The target is an ArnR1-like winged helix-turn-helix domain-containing protein from Nitrosotenuis.

Target sequence: MKIENKRQKSRTAARRIDTEVVKRIITILHDDGNEKKTKISLKAHLSYDKCLSYLEWLELMGLIRKENDDQDSELINLTEKGNELYLKYSEDRNSITIEDS

Starting minibinder: SEEEDILNDMQGILVDLKEVVEDNEEAKNFITELAILVLPLMEGPSEETLEEFEEAVEKLEEEMEDEDDSEKKERFERHMKKLKRLFRKLQ

Predicted starting complex, target first:
């Protein structure tokens, strides 16, 4: 009953948000595009469970979306709002990074 | 710090609100805007961001005024009351 809710919250979405973790994840997704959960975890230097809890939080907030590619792989992508967050966090770096092409 | 704890509690409420308004795309968009504003506040409050947050709260409440489900509306109002209480502590 109430014990079940504790387990669901730890699995479904991060409850305590470290903004540096969020920045790393949205930067990876912005820079690299569609990525698998395992690659995001590796690039962000997070345990897989911690990465999943942040991705669930991001998805619940509408900042990322899960998509399947042609190979039936689940890929994580930024939404339009996720890109807004990226720009808001890293306006100087985002401008330089995005415009370097 | 006490401000970081307040802002994290606010993020938890925003998660809960997303569940309450799950069927209302416009309300979900306003909650996303709130979440985007809370994250920069965790790095340092600014009066401009605080004002933007308050405006987004008002728009979310306006969107939910038309909600017909009284239980959903009561859950929404309870979470908004907690959110506003926490927000006042930042001011």

Every gain, loss or lack of effect described here is a computational estimate, and the structures too are modelled rather than measured.

Trial 1. I31V vs. the starting design: equivalent in predicted binding. Binder I31, on helix 2, only grazes target M61, and the smaller valine does the same. Elsewhere, binder Q11 and E43 stop packing against target I17 and Y89 respectively, at no apparent cost. The starting design remains the current lead.

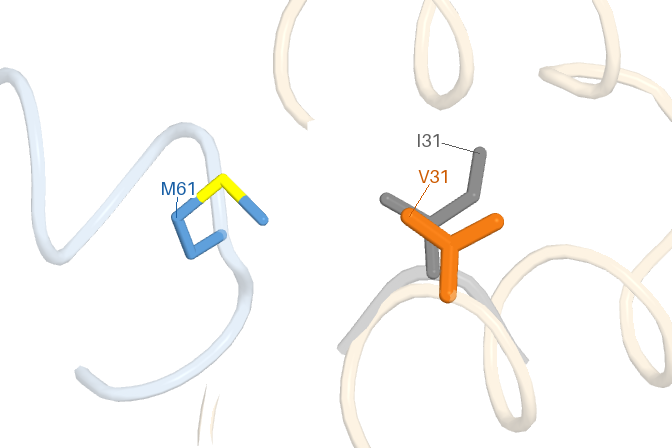
I31V beside target M61, with the old side chain in gray, the new one in orange and the target's residues in blue. Throughout, dashed lines are the polar contacts of just the one model drawn; the discussion ignores those that don't recur across predictions.

Trial 2. A35L is predicted to weaken binding to the target. Binder A35, on helix 2, rests against target M61. With leucine the complex cannot be modelled reliably, so the new contacts are unknown. A space that suits a methyl group may be too tight for leucine. A35 stays.

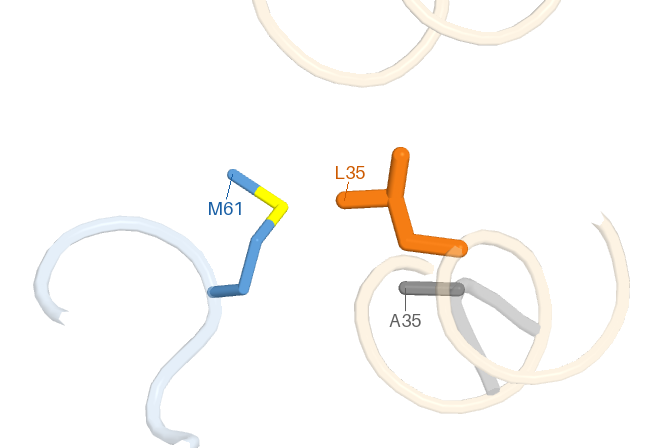
A35L, shown with target M61.

Trial 3. Predicted affinity for the target after L39E: sharply reduced. Binder L39, on helix 2, nestles among target W57, L85 and Y89. The glutamate variant yields no trustworthy pose, plausibly because burying a carboxylate among these hydrophobic side chains is costly. L39 stays.

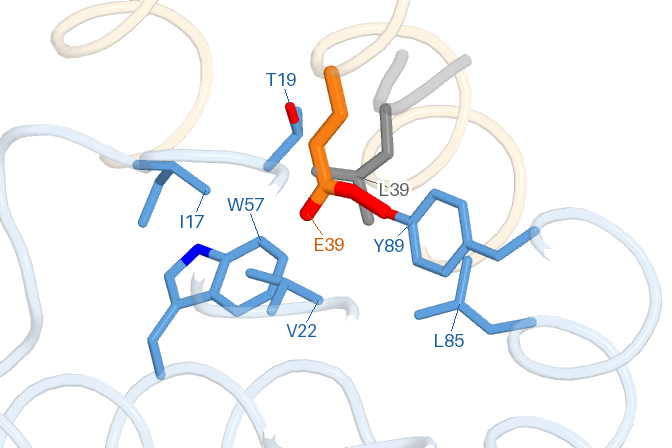
L39E amid target residues including W57, L85 and Y89.

Trial 4. The short version for V15K: worse binding expected. Binder V15, on helix 1, lightly brushes target W57, L60 and M61, while the lysine variant cannot be placed with confidence. A long, positively charged side chain may be a poor match here, though there are no new contacts to confirm it. The mutation is dropped.

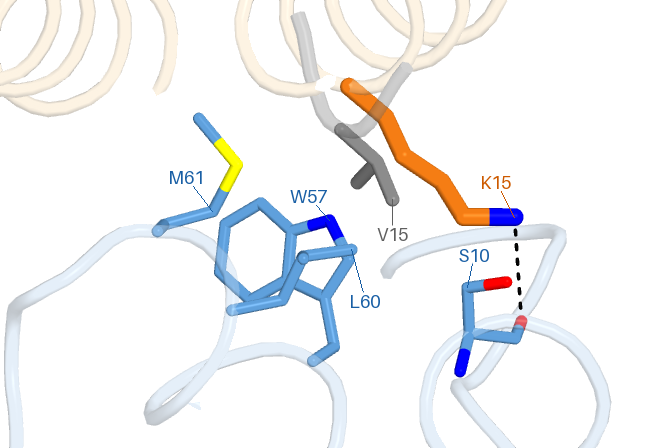
V15K with target S10, W57, L60 and M61.

Trial 5. Note re K18M: improves predicted affinity for the target. Binder K18, on helix 1, lies against target L60 and M61 and hydrogen-bonds to the M61 backbone. Methionine keeps only the packing with M61, and binder Q11 and A35 lose their packing with target I17 and M61 respectively. The contacts alone do not explain the gain, but an uncharged side chain may be easier to bury on this nonpolar patch. K18M enters the current lead.

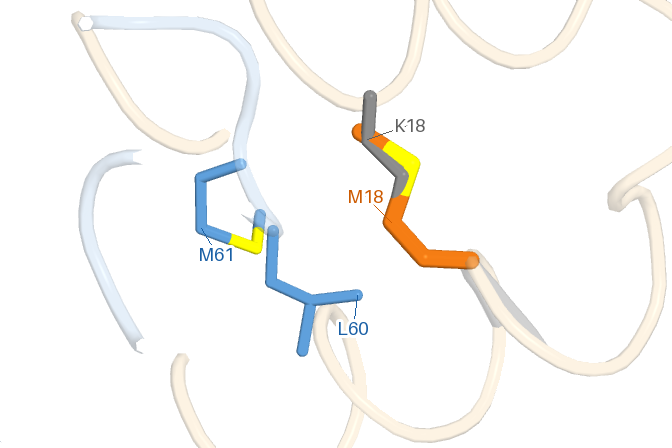
K18M near target L60 and M61, with the old binder laid onto the new pose.

Trial 6. E19H vs. the current lead: about equivalent in modelled binding. Binder E19, on helix 1, has no lasting contact with the target. Histidine reaches target L60, while binder E43 comes away from target Y89. The trade brings no clear benefit, and E19 stays.

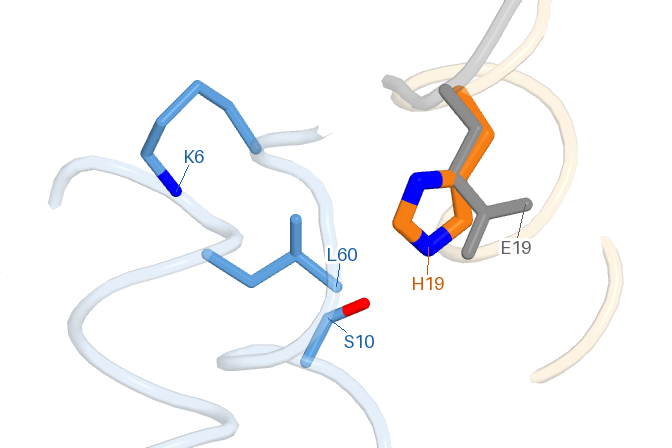
E19H with target K6, S10 and L60.

Trial 7. E22D leaves computed binding to the target essentially unchanged. This binder position lies in a loop, and neither acid engages the target steadily. Binder M42 picks up packing with target I17, and binder E43 loses it with target Y89. The mutation is not kept.

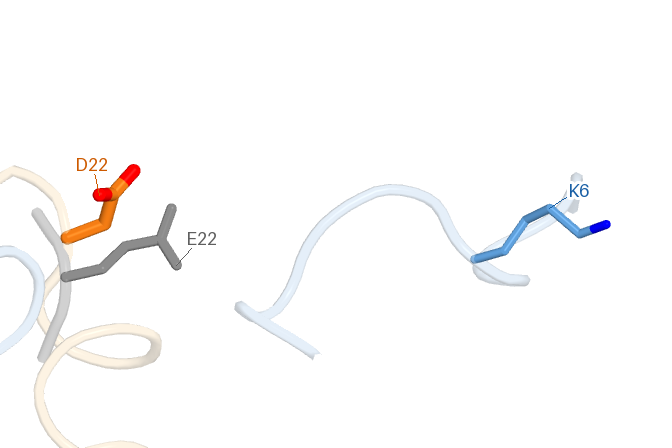
E22D, shown with target K6.

Trial 8. Expected affinity for the target after I31F: greatly reduced. Phenylalanine loses the light touch of binder I31 on target M61. Binder M18 also stops packing against M61, binder T32 loses its hydrogen bond to that residue's backbone, and the salt bridge from binder D5 to target R16 breaks. New packing of binder Q11 and M42 on target I17 does not compensate. Since valine is tolerated, the bulky ring probably shifts how the helices sit. I31 stays.

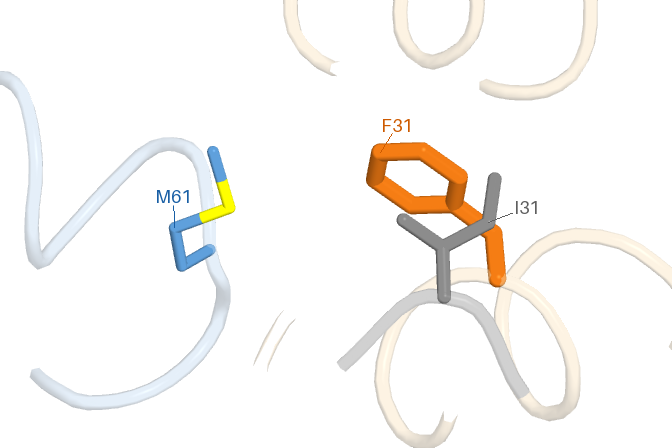
I31F, shown with target M61.

Trial 9. The short version for N8H: the prediction is worse binding. Binder N8, on helix 1, leans on target R16 and hydrogen-bonds to the backbone of target I17. Histidine does both too, and binder Q11 and M18 gain packing with target I17 and L60 respectively, so the contacts do not account for the loss. The mutation is dropped.

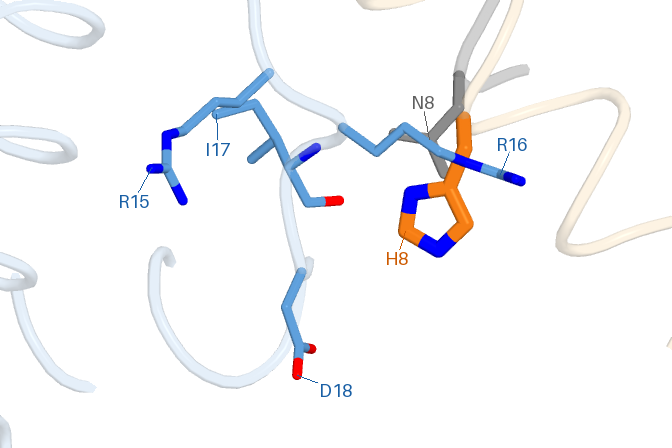
N8H beside target R15, R16, I17 and D18.

Trial 10. Note re L14V: greatly weakens computed affinity for the target. Binder L14, on helix 1, only skims target M61. Valine packs against it, as binder A35 now does, and binder M18 reaches target L60. These added contacts leave the drop unexplained; perhaps leucine supports the binder's own fold, as it favors a helix more than β-branched valine does. L14 stays.

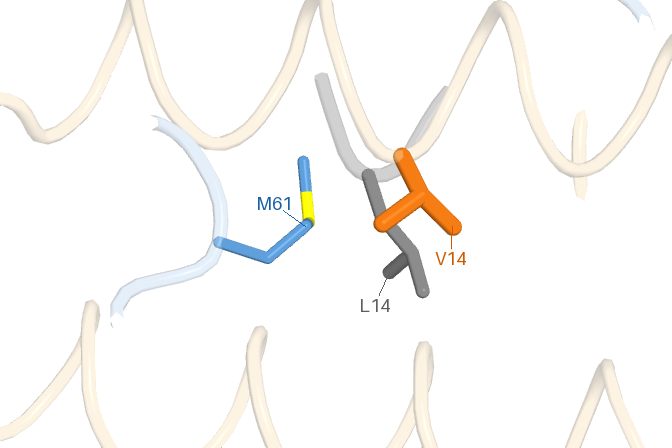
L14V, shown with target M61.

Trial 11. N8Q vs. the current lead: stronger predicted binding. Glutamine keeps the packing against target R16 and the hydrogen bond to the target I17 backbone, and now packs against I17 as well. Its extra methylene seems to let the amide serve this target loop while covering more nonpolar surface. N8Q joins K18M in the current lead.

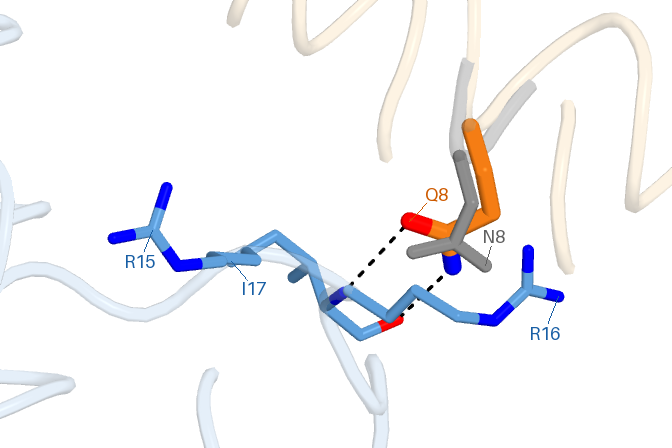
N8Q beside target R15, R16 and I17.

Trial 12. L14V, now on the lead carrying Q8, weakens modelled binding to the target. Once more a glancing contact with target M61 becomes real packing, to no benefit. A loss in both backgrounds suggests a cost that the interface contacts do not capture. L14 stays.

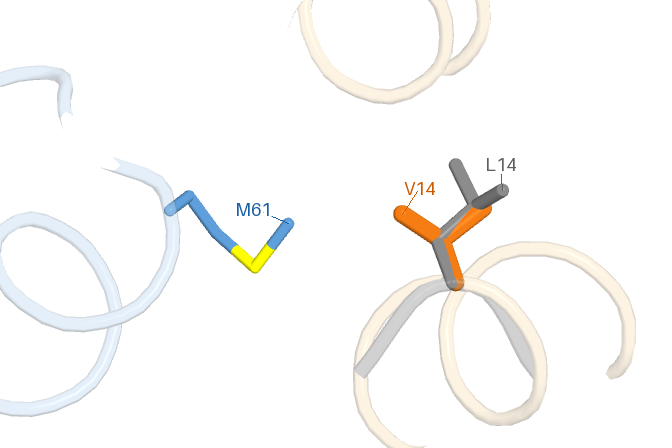
L14V next to target M61.

Trial 13. Computed affinity for the target after Q8M: much reduced. Methionine still lies against target R16 but loses both the packing and the backbone hydrogen bond at target I17. Binder E43 also loses a hydrogen bond to target T19. This loop's backbone likely needs a polar partner, although the histidine result suggests that a hydrogen bond alone is not enough. Q8 stays.

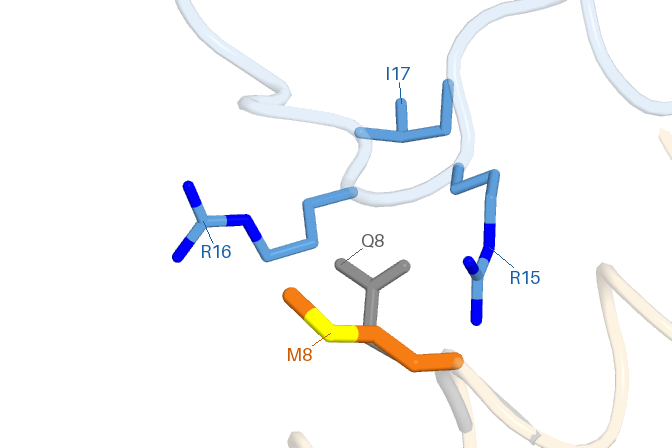
Q8M beside target R15, R16 and I17.

Trial 14. The short version for E19D: no real change in binding expected. Neither glutamate nor the shorter aspartate holds a steady contact with the target. Taken with E19H, this suggests that binder position 19 contributes little. The current lead stands.

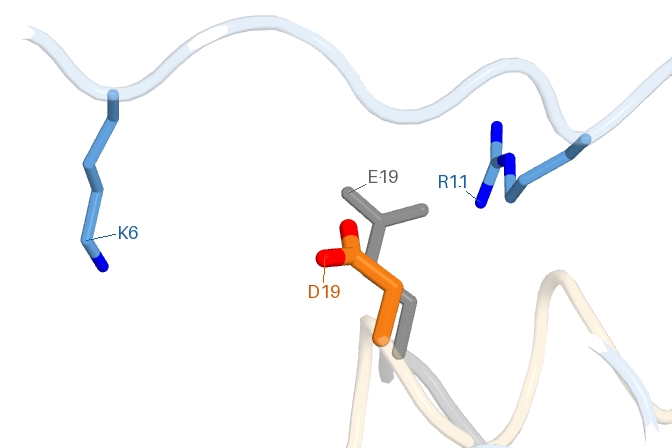
E19D with target K6 and R11.

Trial 15. Note re E52L: leaves predicted affinity for the target about as is. Binder E52, on helix 3, forms a salt bridge with target K88, whereas leucine makes no persistent contact. The ion pair may be worth little because water competes for both charges. E52 stays.

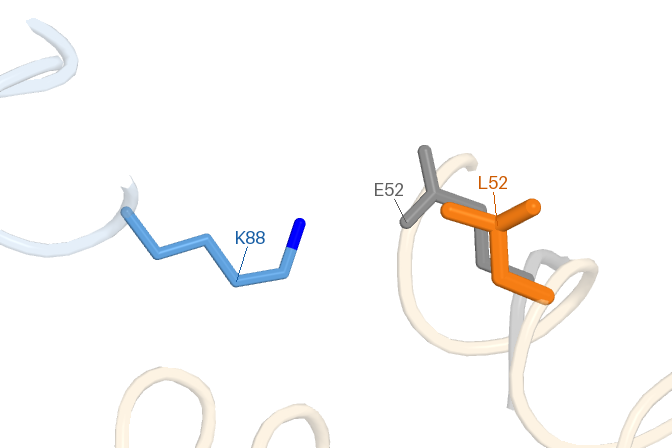
E52L, shown with target K88.

Trial 16. E33M vs. the current lead: roughly equivalent in computed binding. Binder E33, on helix 2, lies along target K81 and forms a salt bridge with it, while methionine hardly reaches it. This ion pair also looks dispensable when removed on its own. E33 stays.

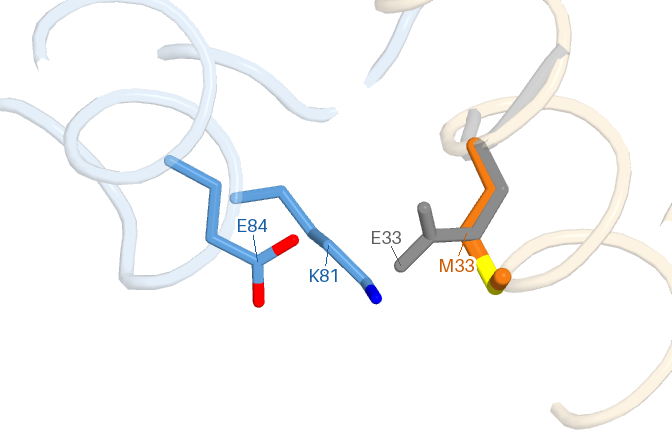
E33M with target K81 and E84.

Trial 17. L39N is predicted to weaken binding to the target severely. In the current lead, binder L39 sits against target W57 and L85. Asparagine trades both for packing and a hydrogen bond with target Y89, and binder E43 loses its hydrogen bond and packing with target T19. As with L39E, a polar group appears unable to replace hydrophobic bulk here. L39 stays.

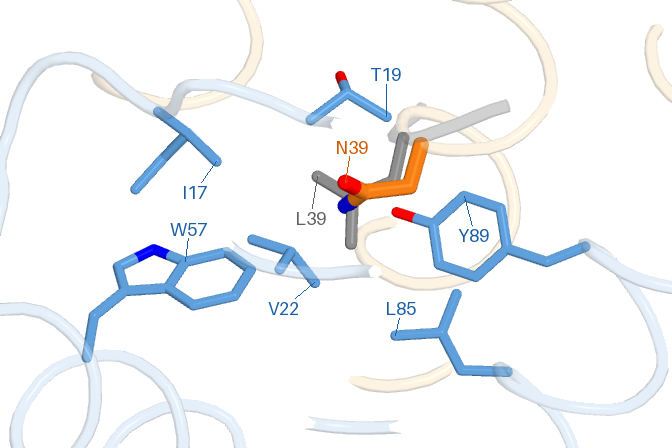
L39N amid target residues including T19, W57, L85 and Y89.

Trial 18. Modelled affinity for the target after V15E: improved. In the current lead, binder V15 packs only against target M61. Glutamate stretches across target W57, L60 and M61 and hydrogen-bonds to W57. Binder T32 and P40 also gain packing with target G62 and L85 respectively. Glutamate's methylenes probably cover the nonpolar patch while its carboxylate accepts a bond from the indole NH, which lysine cannot do. V15E is carried forward.

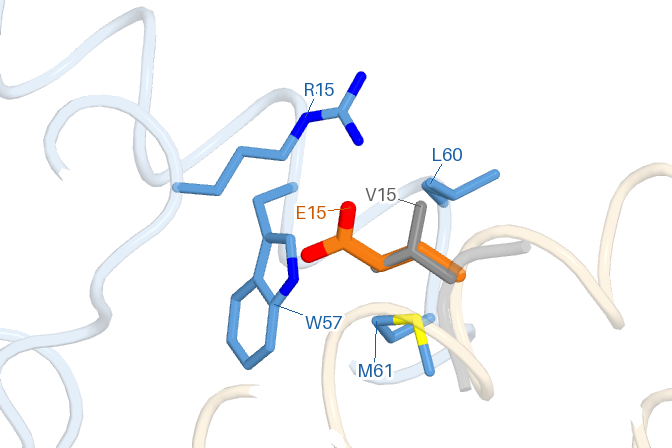
V15E with target R15, W57, L60 and M61.

The best design overall combines N8Q, V15E and K18M. It is predicted to bind far better than the start, and its interface is modelled with confidence.

Final sequence: SEEEDILQDMQGILEDLMEVVEDNEEAKNFITELAILVLPLMEGPSEETLEEFEEAVEKLEEEMEDEDDSEKKERFERHMKKLKRLFRKLQ

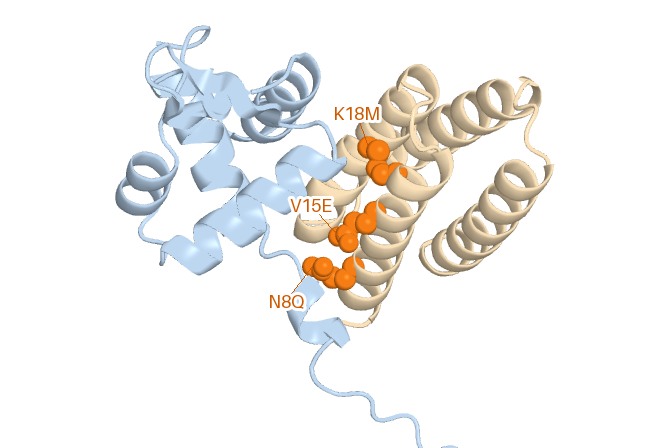
The whole final complex, with the target in pale blue, the binder in pale orange and the side chains that differ from the start as orange spheres.

The predictions favor a binder that covers the target's nonpolar surface around W57, L60, M61 and L85 and adds well-placed hydrogen bonds. On binder helix 1, that means glutamine at 8 for the target's R16–I17 loop, glutamate at 15 for target W57, and methionine at 18 for target L60 and M61. On helix 2, it means hydrophobic leucine at 39, against target W57 and L85. Binder T32, I36, P40, M42 and E43 extend the interface, and binder E4 and D5 pair with target R16, though none of these is tested by mutation.

The predictions disfavor charged or polar replacements for binder L39, added bulk at 31 or 35, valine at 14, lysine at 15, and histidine or methionine at 8. They are largely indifferent to the changes tried at binder positions 19 and 22, and to losing the salt bridge from either binder E33 or E52.